# Mutating an antibody Fv against a bacterial cold shock protein

The target was a bacterial cold shock protein of the CspA family: MVKGSVKNWNADRGYGFIISDEGDDIFVNANDLHISLQKRGLREGDRVKFDIKTDMKGDRAVNVRLDV

The starting binder was an antibody Fv: VH: QVQLQQSGPELVRPGVSVKISCKGSGYTFTNYQMHWVKQSHAKSLEWIGVFYPASGQSNYNQKFKGRATMTVDKSSSTAYMELARLTSEDSAIYYCARAPDEILSPLIFDYWGQGTSVTVSS VL: DIVLTQSPASLAVSLGQRATISCRASESLLFDTTNDLNWFQQKPGQPPKLLISAASNLESGVPARFIGSGSGTDFSLNIHPVEEDDTAMYFCQQIRDTPLTFGGGTKLEIK

Backbone model:
């Protein structure tokens, strides 16, 4: 589990980027938000907590929830 | 008094579809996720998926994707789950269950329907 | 998929004694400071009823003799003292990841 802040979010296209607290820039897709977050989605500046999934394209955030 | 009222028992032949209804009352329908759960006789519970009435979005268990279709009618506060191409393995009790659709609430199934028995006879 | 393994499959406990039901997850259910594990009771002919959320949070109206504990991958539901009304199936559920999954269930009988 990793924490970070939403750098940007494109609601129309369903993706964005998170800056982790360790300084990494991490991709997030709307399909990878936790089912508890689906109604709200993300907004720029949100504090978030998430898991990292690694594939051949690099890391992405999954199971993303708000950190409040 | 929150209530989820499901449609009655279904006895169907293999290869057909069944559509189960779940009417919510006593709460604001669009503030809650609607989940569907299968319980085979004397077996564990299986999650079919969730429907979000406010947005119209859904998320299906891959095991049921392509056969299960979840919909709602917001005007009647009723959720539906249709299961296609039934086999004897689909004979089960099917439940609807709601969960809060709020960011700060835990994801819990706080109210369940009474269950709908589906029997697929050869 | 996250697999939840419950044990035992069934147990018979004398009235007034302790029942212990185990749930083991194939992956950690700890997310931040909260464990994404719920416990349900299902009496014959009824839908499941939520007992415990977040591994240890007792739901409103549930007797304090139901105690959930554990973290990460190992969880337990303790019932002490066991009463006649506790005859039921008990299920754990994880909400960490989709598909949401349930344990195989544990049948509790009173001797």
């Amino acid at each position: 589990m990793v924490k970070g802040s939403v750098k940007n979010w494109n609601a129309d296209r369903g993706y964005g980027f998170i800056i982790s607290d360790e300084g990494d820039d991490i991709f997030v897709n709307a399909n990878d938000l936790h089912i508890s977050l689906q109604k709200r989605g993300l907004r720029e500046g949100d504090r978030v907590k998430f898991d990292i999934k690694t594939d051949m394209k690099g890391d992405r955030a999954v199971n993303v929830r708000l950190d409040v | 008094q929150v209530q989820l009222q499901q449609s009655g028992p279904e006895l169907v032949r293999p290869g057909v579809s069944v559509k189960i209804s779940c009417k919510g009352s006593g709460y604001t329908f669009t503030n809650y996720q609607m989940h569907w759960v299968k319980q085979s006789h004397a077996k564990s519970l299986e999650w079919i998926g969730v429907f979000y009435p406010a947005s119209g979005q859904s998320n299906y268990n891959q095991k049921f994707k392509g056969r299960a279709t979840m919909t709602v009618d917001k005007s009647s506060s009723t959720a539906y789950m249709e299961l296609a191409r039934l086999t004897s393995e689909d004979s089960a009790i099917y439940y609807c269950a709601r969960a809060p659709d709020e960011i700060l609430s835990p994801l819990i199934f706080d109210y369940w329907g009474q269950g709908t028995s589906v029997t697929v006879s050869s | 998929d996250i697999v939840l393994t419950q044990s035992p499959a069934s147990l018979a406990v004398s009235l007034g004694q302790r029942a212990t039901i185990s749930c083991r997850a194939s992956e950690s259910l700890l997310f931040d400071t909260t464990n994404d594990l719920n416990w349900f009771q299902q009496k014959p002919g009824q839908p499941p009823k939520l007992l415990i959320s977040a591994a240890s949070n007792l739901e409103s109206g549930v007797p304090a003799r139901f105690i959930g504990s554990g973290s990460g991958t190992d969880f337990s539901l303790n019932i002490h003292p066991v009463e006649e009304d506790d005859t039921a199936m008990y299920f754990c559920q994880q909400i960490r990841d989709t598909p949401l999954t349930f344990g195989g269930g544990t049948k509790l009988e009173i001797k």

Numbering runs sequentially along each chain rather than by an antibody scheme. Binder residues are marked VH or VL, and all others belong to the target. Every structure and binding outcome here was computed, not measured.

The site included a helical stretch from Ile35 to Arg40, where both antibody chains gathered around Ile35. VH CDR3 reached Leu37, Lys39, Arg40, Leu66 and Val68. The VL loops also covered a surface of strands and loops that mixed Met1 and Phe50 with the charged Lys3, Lys49, Asp51, Arg65 and Asp67.

Each design was made from, and compared with, the baseline: the best design up to that point, initially the starting Fv.

## Design 1: VH I103Y and VL F31S

VH Ile103, changed to tyrosine, had rested against Leu37, Arg40 and Leu66. VL Phe31, changed to serine, had touched Met1, Lys49, Phe50 and Arg65. The predicted verdict was a severely impaired binder, and both mutations were dropped. No reliable structure emerged. Crowding by tyrosine or lost packing with serine could have been responsible, but the effects could not be separated.

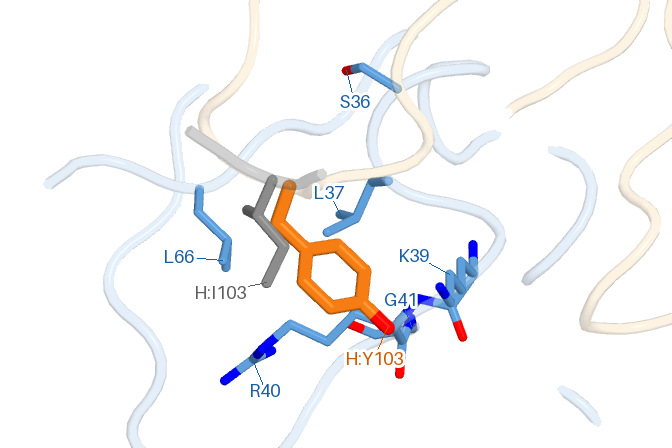
VH I103Y is laid onto the baseline pose near target Leu37, Arg40 and Leu66, with the old side chain gray, the new one orange and target residues blue. Only one of the repeated predictions is pictured each time, with dashes for its possible hydrogen bonds; the text goes by what most predictions agree on, which may be fewer bonds.

## Design 2: VL D36Y

Tyrosine replaced VL Asp36, which had formed a salt bridge with Arg65. The computed outcome was a large loss of binding, so the baseline stood. The variant's placement was uncertain, but a bulky, neutral ring was probably a poor substitute for a compact acid facing arginine.

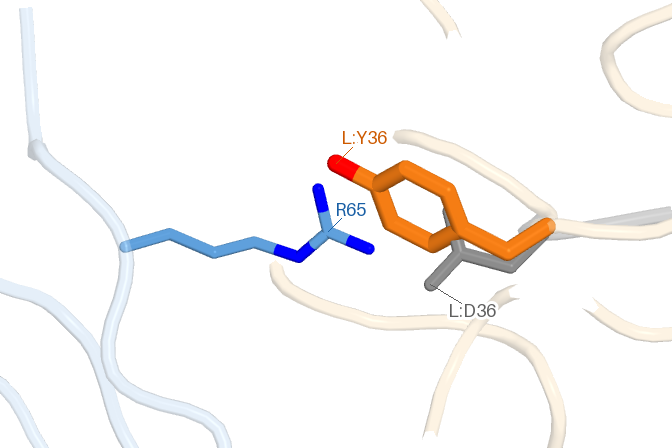
VL D36Y is shown with target Arg65.

## Design 3: VH L104F

VH Leu104, which lay against Val68, became phenylalanine. Recognition of the target was predicted to continue essentially unaltered, and leucine was retained. The ring touched Leu66 as well as Val68. Either hydrophobic side chain apparently served this patch, and the added contact brought no evident benefit.

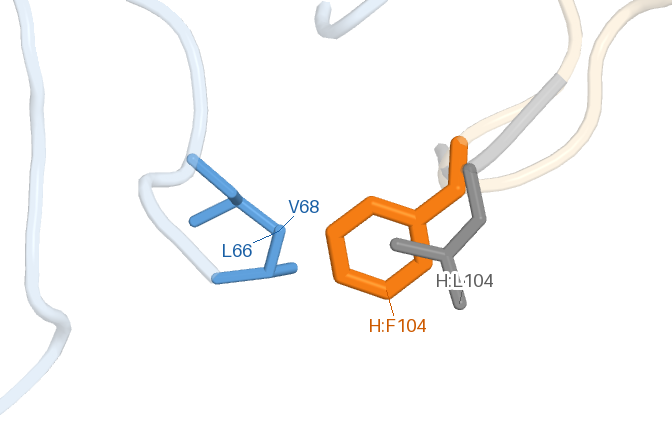
VH L104F is shown with target Leu66 and Val68.

## Design 4: VL F31I

Isoleucine took the place of VL Phe31 among Met1, Lys49, Phe50 and Arg65. Introducing it gave a steep decline in predicted binding, and it was discarded. The new contacts could not be assigned reliably. Since isoleucine is also hydrophobic, the result suggested that shape mattered: a broad, flat ring can lie along lysine and arginine side chains in a way a smaller, branched group cannot.

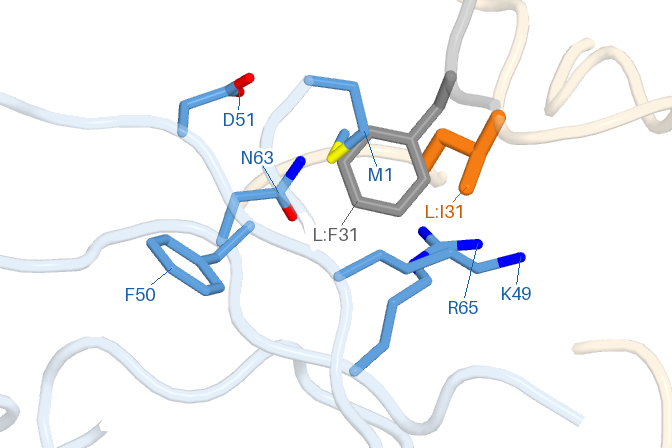
VL F31I appears among target Met1, Lys49, Phe50 and Arg65.

## Design 5: VL F31D

The same VL Phe31 ring, with its contacts to Met1, Lys49, Phe50 and Arg65, was exchanged for aspartate. So edited, the Fv was expected to bind far less strongly, and phenylalanine stayed. No dependable complex was obtained. The nearby positive charges apparently could not repay the loss of the ring, perhaps because a carboxylate is costly to strip of water.

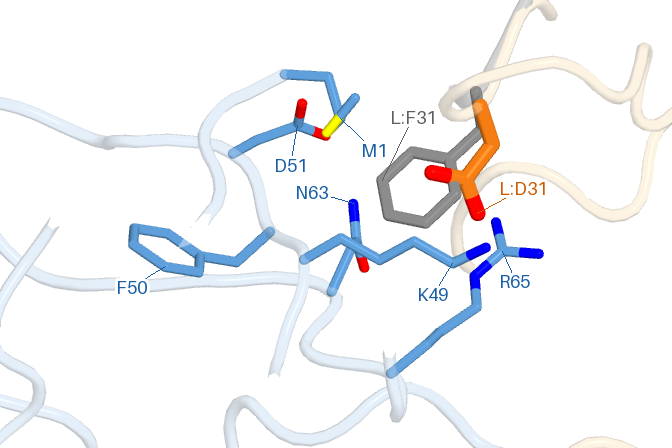
VL F31D is laid onto the baseline pose beside target Met1, Lys49, Phe50, Asp51 and Arg65.

## Design 6: VL T98Y

VL Thr98, one of the residues surrounding Ile35, became tyrosine. The modelled verdict was a greatly impaired binder, leaving the baseline unchanged. The bound arrangement was unresolved. With several binder side chains already sharing Ile35, there may have been no room for a large ring.

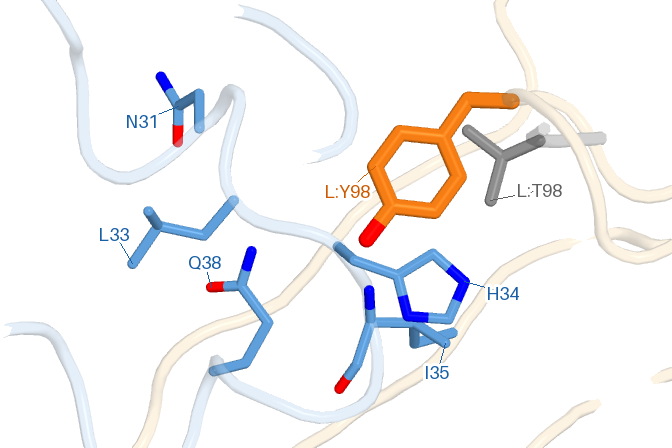
VL T98Y is shown near target His34, Ile35 and Gln38.

## Design 7: VL D36E

VL Asp36, the salt-bridge partner of Arg65, was lengthened to glutamate. The predicted outcome was a loss of binding, though milder than with tyrosine, and aspartate was kept. There was no trustworthy structure to inspect. Together, the two substitutions suggested that charge helped but reach also mattered, since an extra methylene can push a carboxylate out of position.

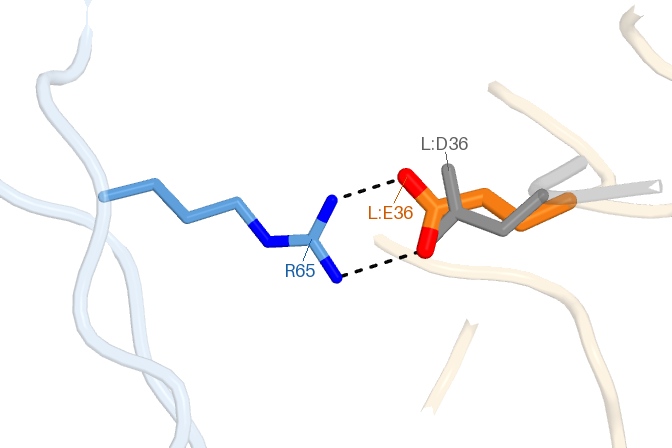
VL D36E is shown with target Arg65.

## Design 8: VH Y52K

Lysine replaced VH Tyr52, which had pressed against Ile35 and Gln38 and hydrogen-bonded to the Ile35 backbone. Recognition was predicted to deteriorate sharply, and the mutation was set aside. The variant could not be placed with confidence. A flexible, charged chain probably covered Ile35 less well than an aromatic ring had.

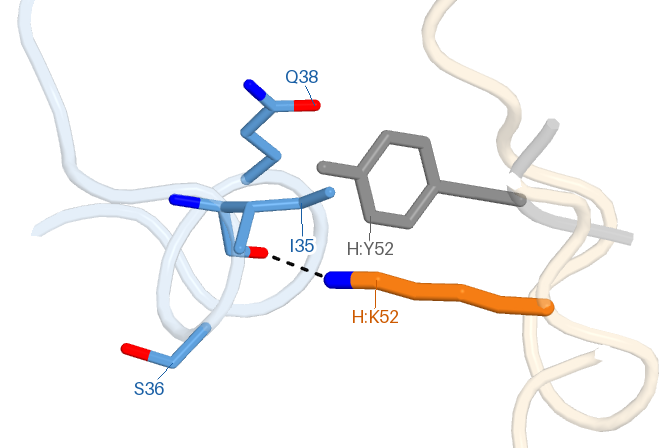
VH Y52K appears beside target Ile35, Ser36 and Gln38.

## Design 9: VH A54Y and VL D32E

VH Ala54, which only grazed Lys39, became tyrosine, and VL Asp32 became glutamate. That aspartate had contacted Met1 and formed salt bridges with Lys3 and Lys49, while sitting near the similarly charged Asp67. Introducing the pair brought a large decline in computed binding, and neither was kept. With no credible structure, the cause remained open: added bulk in VH, a displaced charge in VL, or both.

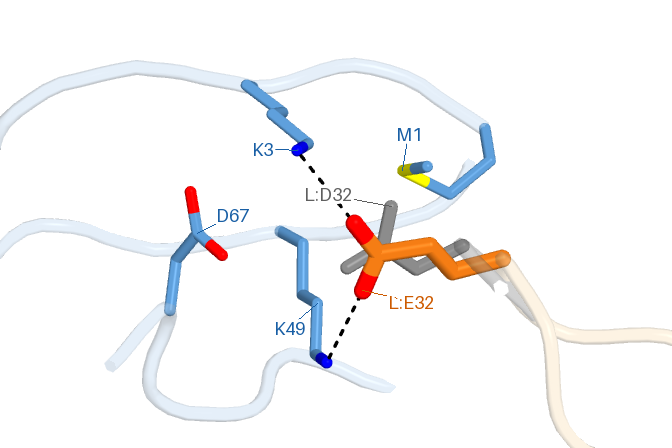
VL D32E is shown with target Met1, Lys3, Lys49 and Asp67.

## Design 10: VH I103D and VL F31R

Aspartate replaced VH Ile103 against Leu37, Arg40 and Leu66, while arginine replaced VL Phe31 against Met1, Lys49, Phe50 and Arg65. This Fv was predicted to bind much less strongly, so the baseline held. Its contacts were uncertain. Both mutations put charge where nonpolar side chains had packed, and the arginine may also have been repelled by Lys49 and Arg65, but neither could be blamed alone.

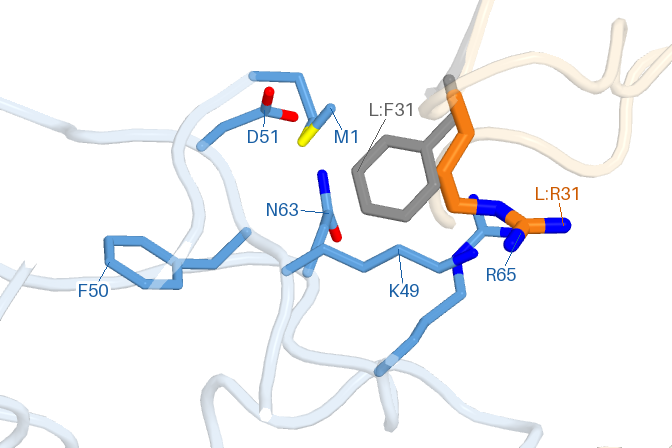
VL F31R is laid onto the baseline pose near target Met1, Lys49, Phe50 and Arg65.

## Design 11: VL R96Y

VL Arg96, changed to tyrosine, had formed a salt bridge with Asp51 while lying close to the positive Arg65. The predicted verdict was an impaired binder, and arginine remained. No clear binding geometry emerged. Losing the attraction to Asp51 plausibly cost more than relieving the repulsion from Arg65 returned.

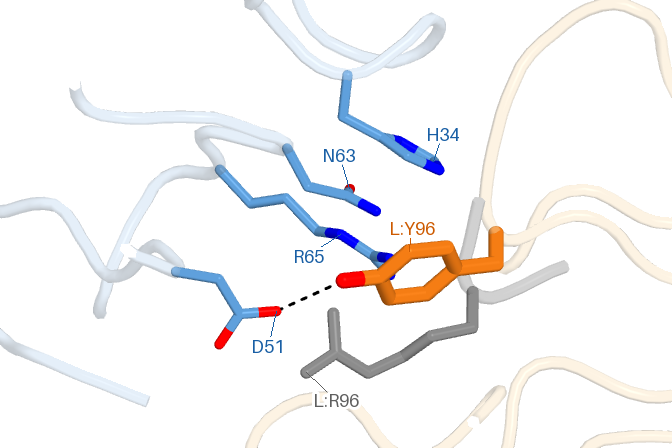
VL R96Y appears with target His34, Asp51, Asn63 and Arg65.

## Design 12: VH I103Q and VL D32F

VH Ile103, in contact with Leu37, Arg40 and Leu66, became glutamine. VL Asp32, which touched Met1 and paired with Lys3 and Lys49 near Asp67, became phenylalanine. The modelled outcome was a loss of binding, and both were dropped.

The glutamine hydrogen-bonded to Arg40 and still touched Leu66, but no longer Leu37. The phenylalanine lay against Met1, Val2, Lys3 and Lys49. Its packing may not have compensated for the lost salt bridges, although the glutamine could also have contributed.

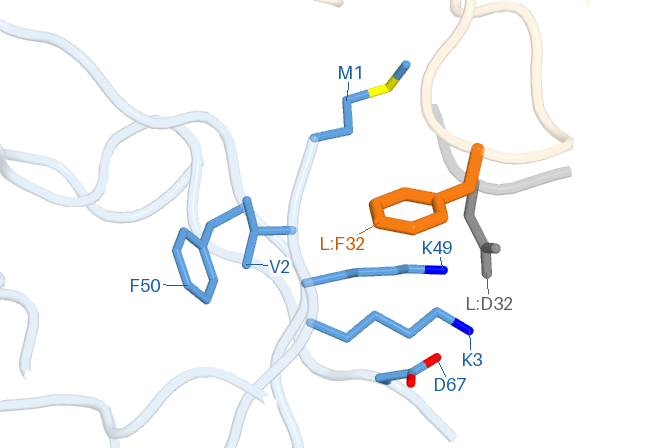
VL D32F is shown among target Met1, Val2, Lys3, Lys49 and Asp67.

## Design 13: VH L107T

VH Leu107, another neighbour of Ile35, became threonine. Recognition was expected to continue much as before, so leucine stayed. Threonine still touched Ile35, suggesting that a smaller, partly polar side chain was sufficient for this contact.

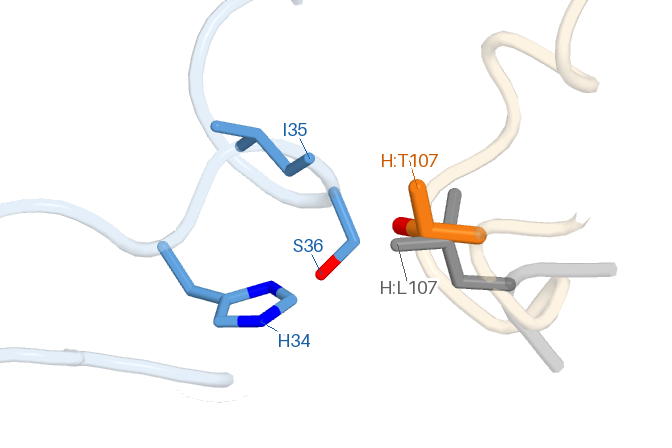
VH L107T appears beside target His34, Ile35 and Ser36.

## Design 14: VL D97S

Serine replaced VL Asp97, which had hydrogen-bonded to Asn63. Introducing it gave an improvement in predicted binding, and this design became the baseline. Serine made only glancing contact with Asn63, so the contacts did not explain the gain. One possibility was that desolvating the aspartate had cost more than its hydrogen bond was worth.

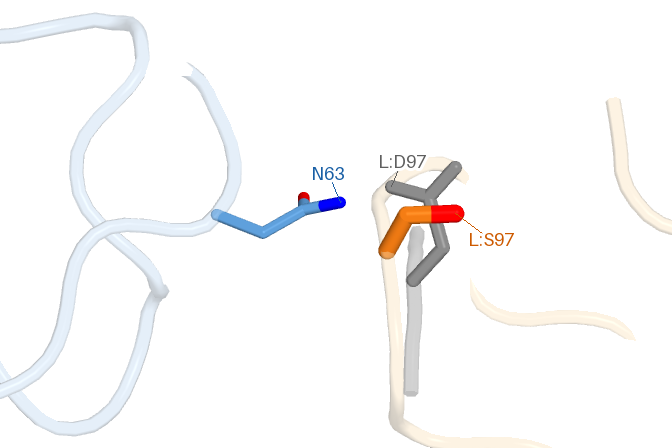
VL D97S is shown with target Asn63.

## Design 15: VH Y52F and VH I103P

On the baseline carrying VL D97S, VH Tyr52 became phenylalanine and VH Ile103 became proline. The tyrosine had touched Ile35 and Gln38 and hydrogen-bonded to the Ile35 backbone, while the isoleucine in this baseline packed only against Arg40. The edited Fv was predicted to bind more strongly, and both mutations joined the baseline.

Phenylalanine kept the packing without the hydrogen bond, and proline met Leu37, Arg40 and Leu66. Elsewhere, VH Ala54 settled against Lys39, and VL Arg96 came near the like-charged Arg65 again. Proline may have stiffened its loop in a useful shape while phenylalanine preserved the aromatic surface, but neither mutation was tested alone.

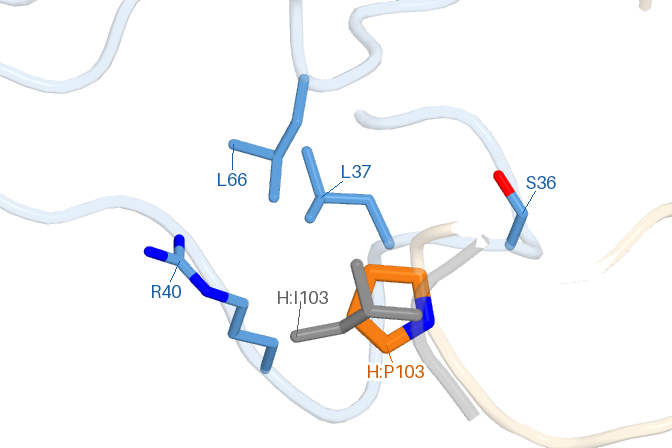
VH I103P appears with target Ser36, Leu37, Arg40 and Leu66.

## Design 16: VH S55N

VH Ser55, which had no persistent contact with the target, became asparagine. The computed outcome was a gain in binding, and the mutation was kept. Asparagine itself only brushed Lys39. However, the VH Ser58 backbone and VH Asn59 gained hydrogen bonds to Gln38, and VH Asn59 also met Ile35, while VH Ala54 lost its packing against Lys39. The benefit therefore seemed indirect, perhaps arising from an adjustment of VH CDR2.

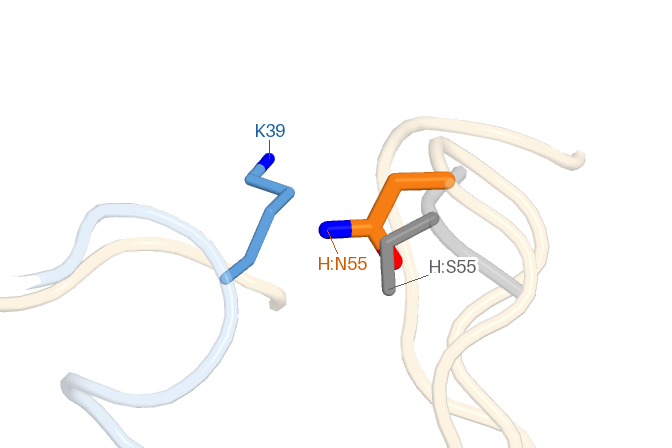
VH S55N is shown with target Lys39.

## The final design

Design 16 was the best overall, carrying VH Y52F, S55N and I103P together with VL D97S. It was predicted to bind far better than the starting Fv, and its interface was modelled with confidence.

Its sequence was: VH: QVQLQQSGPELVRPGVSVKISCKGSGYTFTNYQMHWVKQSHAKSLEWIGVFFPANGQSNYNQKFKGRATMTVDKSSSTAYMELARLTSEDSAIYYCARAPDEPLSPLIFDYWGQGTSVTVSS VL: DIVLTQSPASLAVSLGQRATISCRASESLLFDTTNDLNWFQQKPGQPPKLLISAASNLESGVPARFIGSGSGTDFSLNIHPVEEDDTAMYFCQQIRSTPLTFGGGTKLEIK

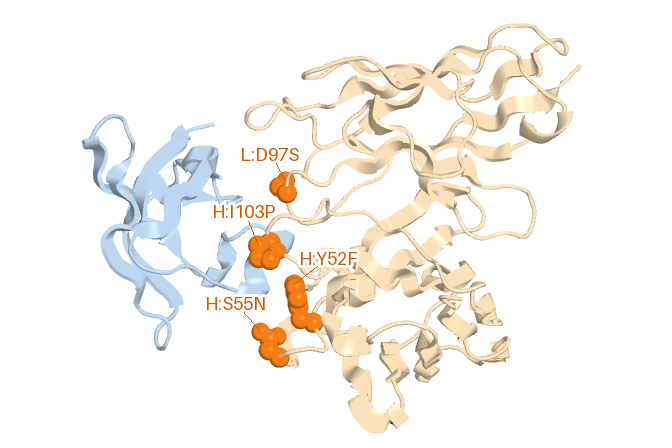
The whole final complex is shown with the target pale blue, the binder pale orange and the side chains that differ from the start as orange spheres.

## What this target wants from a binder

At the helix, the predictions favored a close enclosure of Ile35 by VH Phe52, VH Asn59, VH Leu107, VL Thr98 and VL Leu100. Hydrogen bonds framed it, from VH Gln33 to the Ile35 backbone, from VL Ile95 to His34, and from VH CDR2 to Gln38. An aromatic ring suited VH position 52, and its hydroxyl appeared dispensable, at least alongside proline at VH 103 facing Leu37 and Arg40. Asparagine was preferred to serine at VH 55. VH 104 accepted leucine or phenylalanine, and VH 107 leucine or threonine.

On the charged surface, they favored phenylalanine at VL 31, flanked by complementary charges: a short acid at VL 36 for Arg65, arginine at VL 96 for Asp51, and probably aspartate at VL 32 for Lys3 and Lys49, though that position was only changed in paired mutations. Small, neutral serine was preferred to aspartate at VL 97.

The predictions argued against removing the ring at VL 31, placing lysine at VH 52, adding a bulky ring at VL 98, and lengthening or neutralizing the salt-bridging VL side chains.